Engineer: The target is a DUF1828 domain-containing protein: MEIKFNGQNCNIIFSKYENGNTEFKIYDENGKAILSPTVDIGYKMNKEYVTLKNRDMTDSLGKELQEAGVLLKKMDSVTLEHSGALSIYILTDKARENL

The starting minibinder is: PSEMLAELERRGPKNIKARVVEINGEPYVRVRFADGSVVNMRVSEKKAKLLRKIAPHIAFLLRQNPEEAVKQFQQ

In silico complex, binder last:
Amino acid sequence: MEIKFNGQNCNIIFSKYENGNTEFKIYDENGKAILSPTVDIGYKMNKEYVTLKNRDMTDSLGKELQEAGVLLKKMDSVTLEHSGALSIYILTDKARENL
Amino acid sequence: PSEMLAELERRGPKNIKARVVEINGEPYVRVRFADGSVVNMRVSEKKAKLLRKIAPHIAFLLRQNPEEAVKQFQQ
């Protein structure tokens, strides 16, 4: 899936964690890995949901991925002490075509 | 089929609250439904430890797929 991320043309590649939870990674246009934004919370969810570990309290990663058309809506969040937020999002219909 | 899954299907999983509680020293997932009724489901200590780490998400897991969530909590 081609997206604009941090002002750059990037590709998102979807895969699965061992328990079947959705994983995705972001690559630059040369195929170099930029970021692995998803985490696995240890319990299986339906494939349309992903969990992000935001690196700060601003939720900027989730917002940028919403603007890029990857994430539709935040469904749930928890604040981790000294670690930022752990948020669950539902994927857009376009992103779900890649599952 | 567990009592928890039966009540989730019968009452609907919307507007539930859920947390891990201890009853006589044993861990349970407790679900409170909108009508105030409560169902407790026994879980292992290993599962309780993991569920406590993600406690705010327990209700979401039960809403999005009740059958899968109950199965996983009891494995």

Analyst: All structures and binding outcomes here are computed predictions, not measurements.

Engineer: The first round is K47W+Q72Y. Binder Lys47 and Gln72 both lie against target Tyr43, and Gln72 hydrogen-bonds to the target's Lys44 backbone. How does the pair change affinity?

Analyst: It probably lowers it, so the starting design remains the reference. No reliable pose emerges. Two bulky rings may crowd Tyr43.

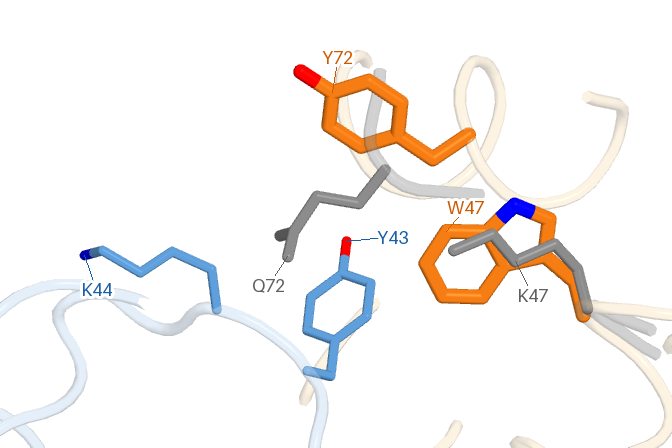
Q72Y and K47W near target Tyr43 and Lys44, with old side chains gray, new ones orange and target residues blue. Each close-up shows one of several predicted models, with close polar atoms joined by dashes; the text goes by what most predictions agree on, which may be fewer bonds.

Engineer: Binder Leu50 touches target Tyr43, and binder Asn65 hydrogen-bonds to target Asn46. How would you classify L50I+N65F?

Analyst: As affinity-reducing in the prediction, with no dependable pose. Phenylalanine cannot make that side-chain hydrogen bond, which may contribute.

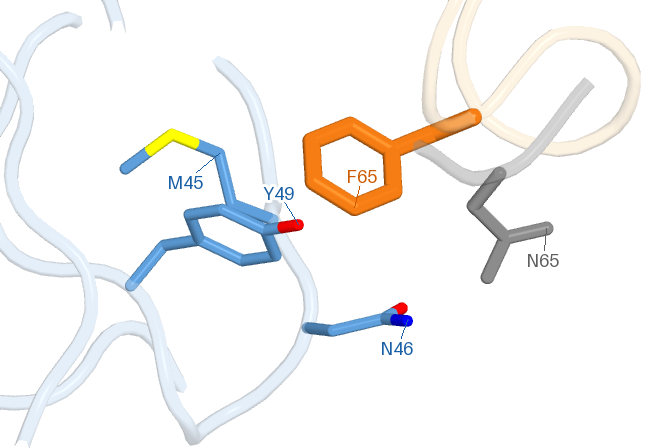
N65F beside target Met45, Asn46 and Tyr49.

Engineer: Does L50R+F60I weaken or strengthen the grip? Leu50 meets target Tyr43, while binder Phe60 covers target Tyr49, Met75 and Ile88.

Analyst: It strengthens the predicted grip and becomes the reference. Arg50 keeps Tyr43, and Ile60 keeps Tyr49 and Ile88. Binder His57 trades target Asp76 and Ser77 for Ile41, so the helix may settle better, though neither change earns separate credit.

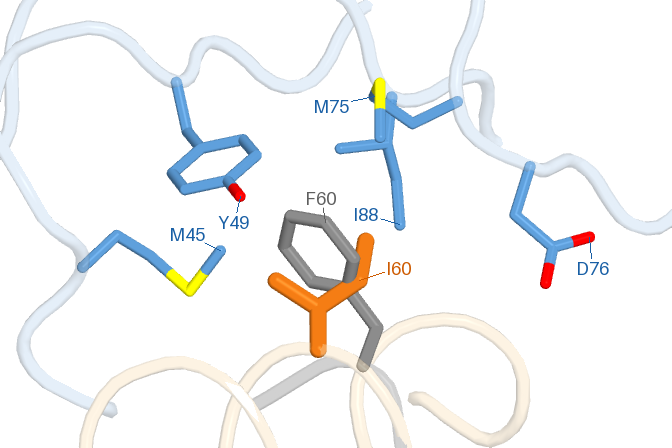
F60I among target Tyr49, Met75 and Ile88.

Engineer: Is the binder improved by R50D, replacing the arginine on target Tyr43?

Analyst: It appears not; predicted binding is about the same, so Arg50 stays. Aspartate hardly reaches Tyr43, but gains elsewhere, including binder Lys47 against that ring, may compensate.

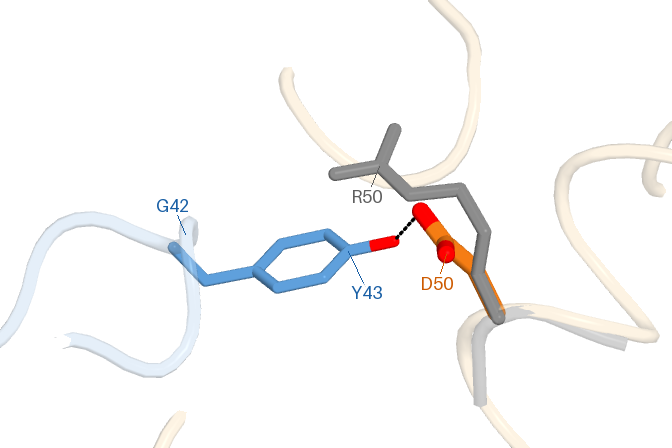
R50D near target Gly42 and Tyr43.

Engineer: Binder Lys53 grazes target Leu86. Binder Gln64 touches target Met45 and hydrogen-bonds to the backbone at Lys44 and Asn46. How does K53R+Q64R look for binding?

Analyst: Very poor; predicted binding deteriorates sharply, and no trustworthy pose remains. Losing glutamine's fit against the backbone seems the likelier cause.

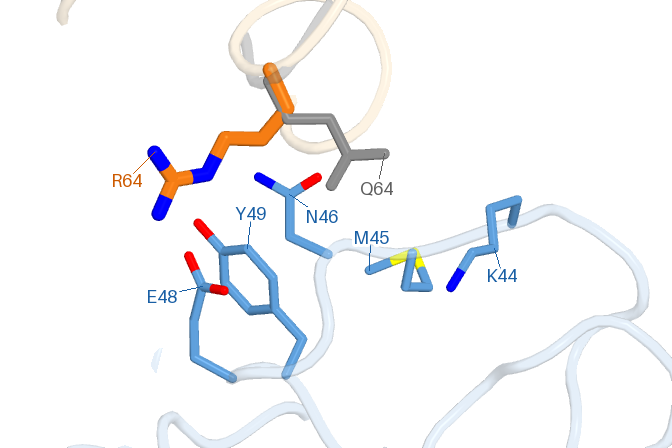
Q64R laid onto the earlier design's pose, near target Lys44, Met45 and Asn46.

Engineer: Arg50 rests on target Tyr43. Binder His57 touches target Ile41, Met45 and Ile88 and hydrogen-bonds to Thr51. Is complex formation favoured by R50I+H57R?

Analyst: It is predicted to be disfavoured. Ile50 keeps Tyr43, while Arg57 reaches target Val78, forms a salt bridge with Glu81 and bonds to the Leu86 backbone. Those links may not repay the hydrophobic packing lost there and at binder Ile54 and Pro56.

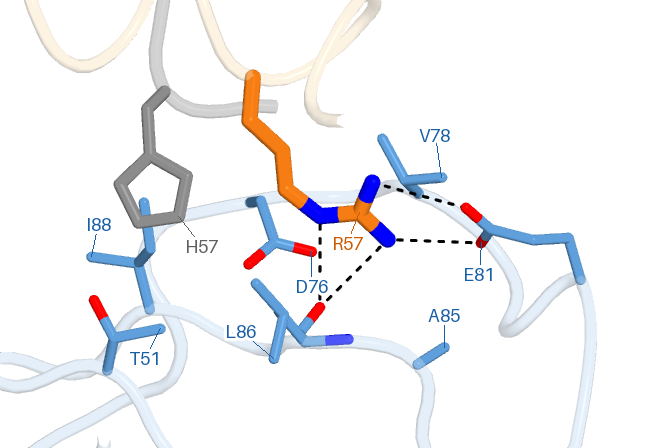
H57R with target Val78, Glu81 and Leu86.

Engineer: How does H57L alone change affinity, given that histidine's bond to target Thr51?

Analyst: It probably raises it, making this the reference. The pose shifts: Leu57 meets target Ile41, Val78 and Leu80, and binder Arg63 gains a salt bridge with target Asp76. This greasy patch seems to value a nonpolar side chain above the hydrogen bond.

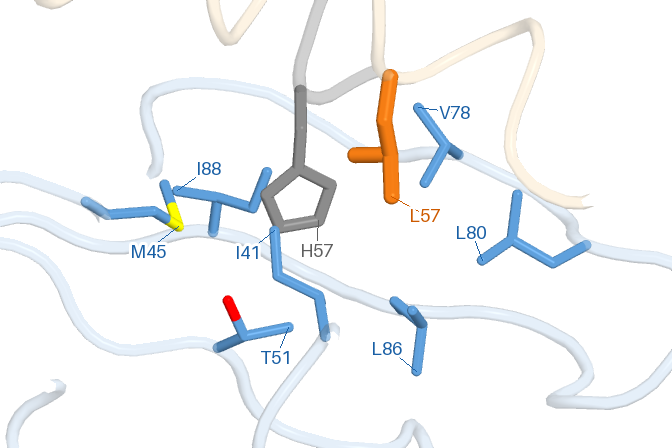
H57L among target Ile41, Thr51, Val78 and Leu80.

Engineer: Binder Gln72 and Phe73 both contact target Tyr43, and Gln72 still bonds to the Lys44 backbone. How would you classify Q72D+F73L?

Analyst: As strongly affinity-reducing in the model, with no credible pose. Aspartate may be too short for that bond, and leucine gives up aromatic packing, but their effects cannot be separated.

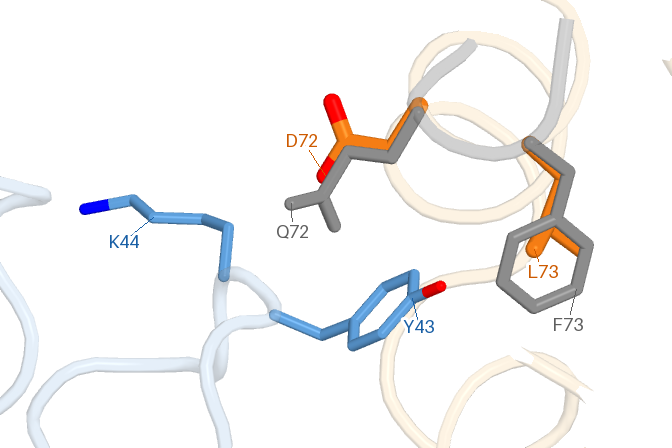
Q72D and F73L beside target Tyr43 and Lys44.

Engineer: Binder Leu61 touches target Tyr43. Gln64 lies against target Met45 and Tyr49 and bonds to the Asn46 backbone. Does L61I+Q64D weaken or strengthen the grip?

Analyst: It is predicted to weaken it greatly, leaving the pose uncertain. Aspartate probably cannot reproduce glutamine's reach or donate its hydrogen bond, and beta-branched isoleucine may suit the helix less well.

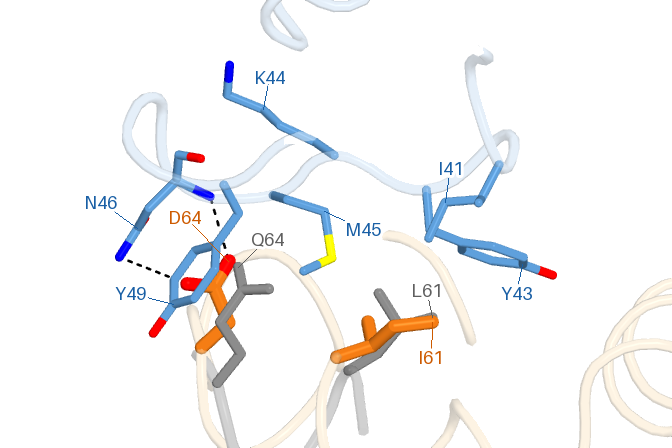
Q64D and L61I near target Tyr43, Met45 and Asn46.

Engineer: Is the binder improved by L61F+Q64I, at those same contacts?

Analyst: It appears not; computed binding is far worse, again without a reliable pose. Isoleucine's side chain cannot hydrogen-bond, and phenylalanine may crowd target Tyr43.

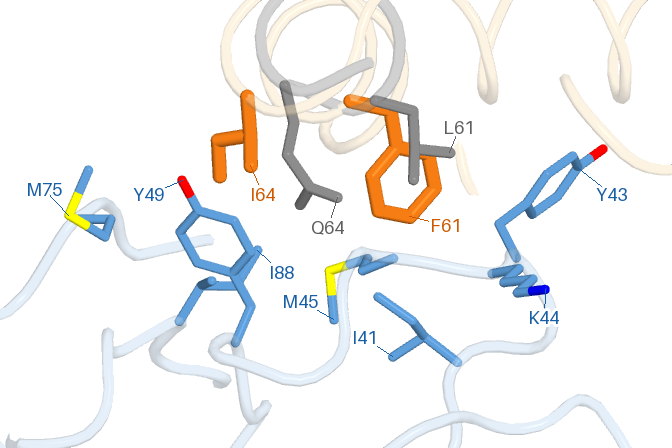
Q64I and L61F near target Tyr43, Met45 and Tyr49.

Engineer: How does A6K+L57M look? Binder Ala6 has no steady target contact, while Leu57 sits on target Ile41, Val78 and Leu80.

Analyst: Promising: predicted binding improves, and both changes enter the reference. Met57 keeps those partners and adds target Met45, while Lys6 stays off the interface. Methionine's flexible reach is a plausible explanation, though it is not tested alone.

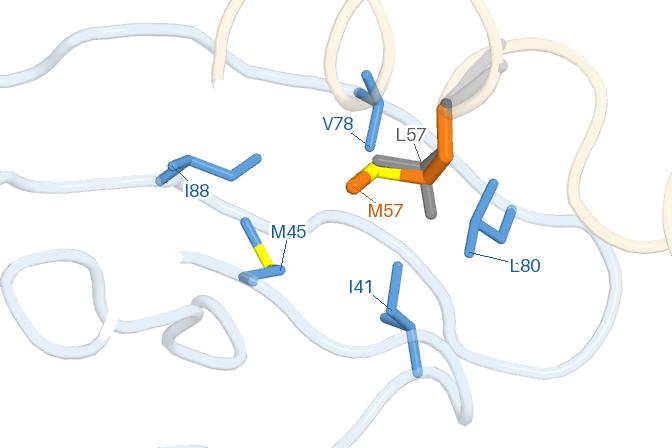
L57M among target Ile41, Met45, Val78 and Leu80.

Engineer: Is complex formation favoured by M57I+Q64R+E68D? Met57 fills that patch, Gln64 bonds to the target's Asn46 backbone, and binder Glu68 only brushes target Lys44.

Analyst: It is heavily disfavoured in the prediction, with no convincing pose. Replacing Gln64 again accompanies a large loss, which suggests its importance, although the other changes could contribute.

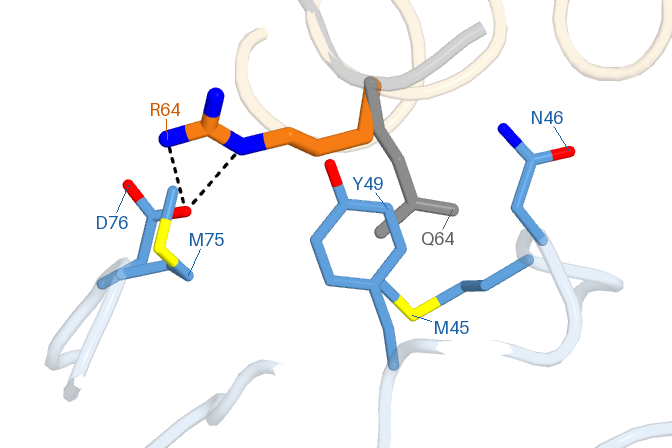
Q64R near target Met45, Asn46 and Tyr49.

Engineer: Binder Asn24 sits in a loop without lasting target contact. How does N24G change affinity?

Analyst: It probably lowers it, so Asn24 stays. Glycine makes no steady contact either, and the interface does not explain the result.

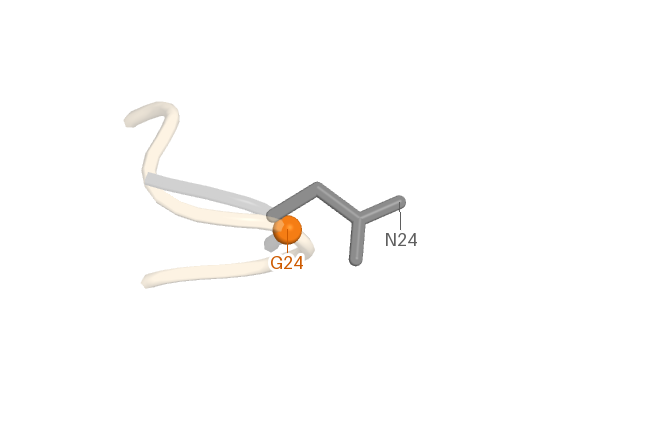
N24G, with no target residue close enough to draw.

Engineer: How would you classify M57L+I60F+Q74L? Met57 touches target Ile41, Met45, Val78 and Leu80, binder Ile60 touches target Asp76, and binder Gln74 has no steady partner.

Analyst: As affinity-enhancing in the model, giving a new reference. Leu57 now lies along target Asp76, Ser77, Val78 and Ile88. Phe60 spans target Tyr49, Met75, Asp76 and Ile88, and Leu74 stays clear. The ring's broader coverage may help, but isoleucine also featured in an earlier gain, so the preference may depend on its neighbours.

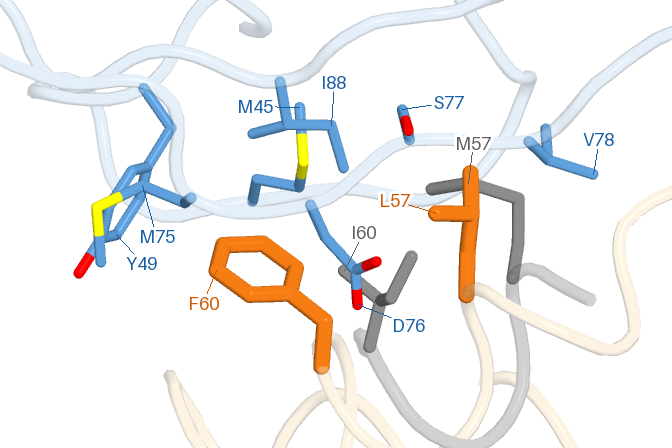
M57L and I60F with target Tyr49, Asp76, Val78 and Ile88.

Engineer: Does L57A, trimming that leucine beside target Val78 and Ile88, weaken or strengthen the grip?

Analyst: It weakens the predicted grip, so Leu57 stays. Alanine scarcely reaches target Ile41, Val78 and Ile88, probably leaving the patch underfilled.

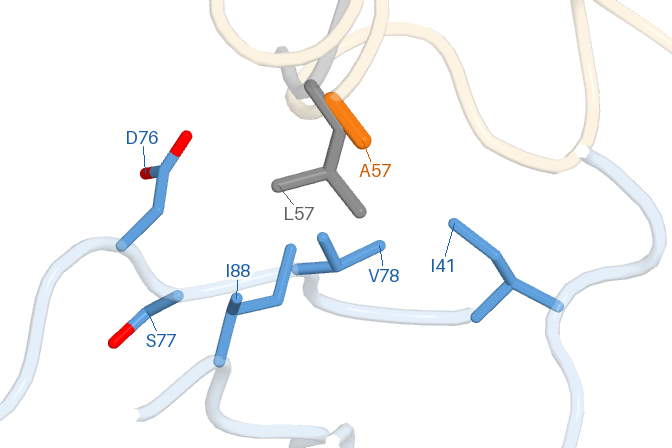
L57A near target Ile41, Val78 and Ile88.

Engineer: Arg50 touches target Tyr43 and bonds to the Gly42 backbone, while binder Ala55 has no steady contact. Is the binder improved by R50E+A55E?

Analyst: It appears so in the prediction, and both changes are kept. Glu50 lies against Tyr43 and hydrogen-bonds to it, while Glu55 has no lasting partner. Binder Pro56 and Leu57 regain target Leu80 and Ile41, respectively, as some other contacts lapse. The new bond may help, but neither change is isolated.

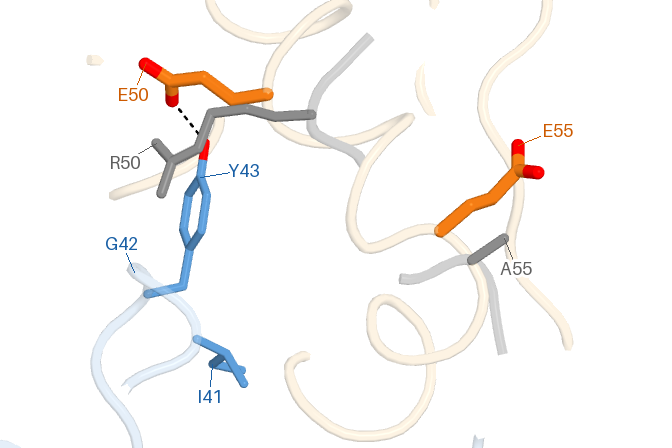
R50E and A55E near target Ile41, Gly42 and Tyr43.

Engineer: Which design is best overall?

Analyst: That one, which is predicted to bind far better than the start: PSEMLKELERRGPKNIKARVVEINGEPYVRVRFADGSVVNMRVSEKKAKELRKIEPLIAFLLRQNPEEAVKQFLQ

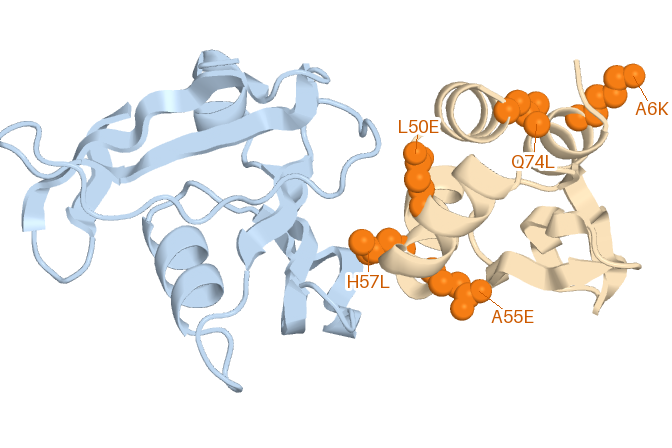
The final complex, with the target pale blue, the binder pale orange and side chains that differ from the start as orange spheres.

Engineer: What does this target want from a binder?

Analyst: The predictions favour a hydrophobic helix face with polar anchors. Binder position 57 suits leucine or methionine against target Ile41 and Val78; histidine and alanine do worse than leucine, and arginine loses in a paired change. Binder Pro56 covers target Val78 and Leu80. Position 60 takes a sizeable nonpolar group, finally phenylalanine on target Met45, Tyr49 and Ile88.

Binder Leu51, Ile54, Leu61 and Phe73 surround target Tyr43. Position 50 seems more tolerant, with glutamate adding a hydrogen bond to that tyrosine. Among the anchors, binder Gln64 and Asn65 bond to target Asn46, Gln72 to the target's Lys44 backbone, and Arg63 pairs with target Asp76.

The predictions argue most against replacing Gln64, or Gln72 and Phe73 together, although that evidence comes from combined changes. They also caution against assuming that a distant loop residue such as binder Asn24 is free to change.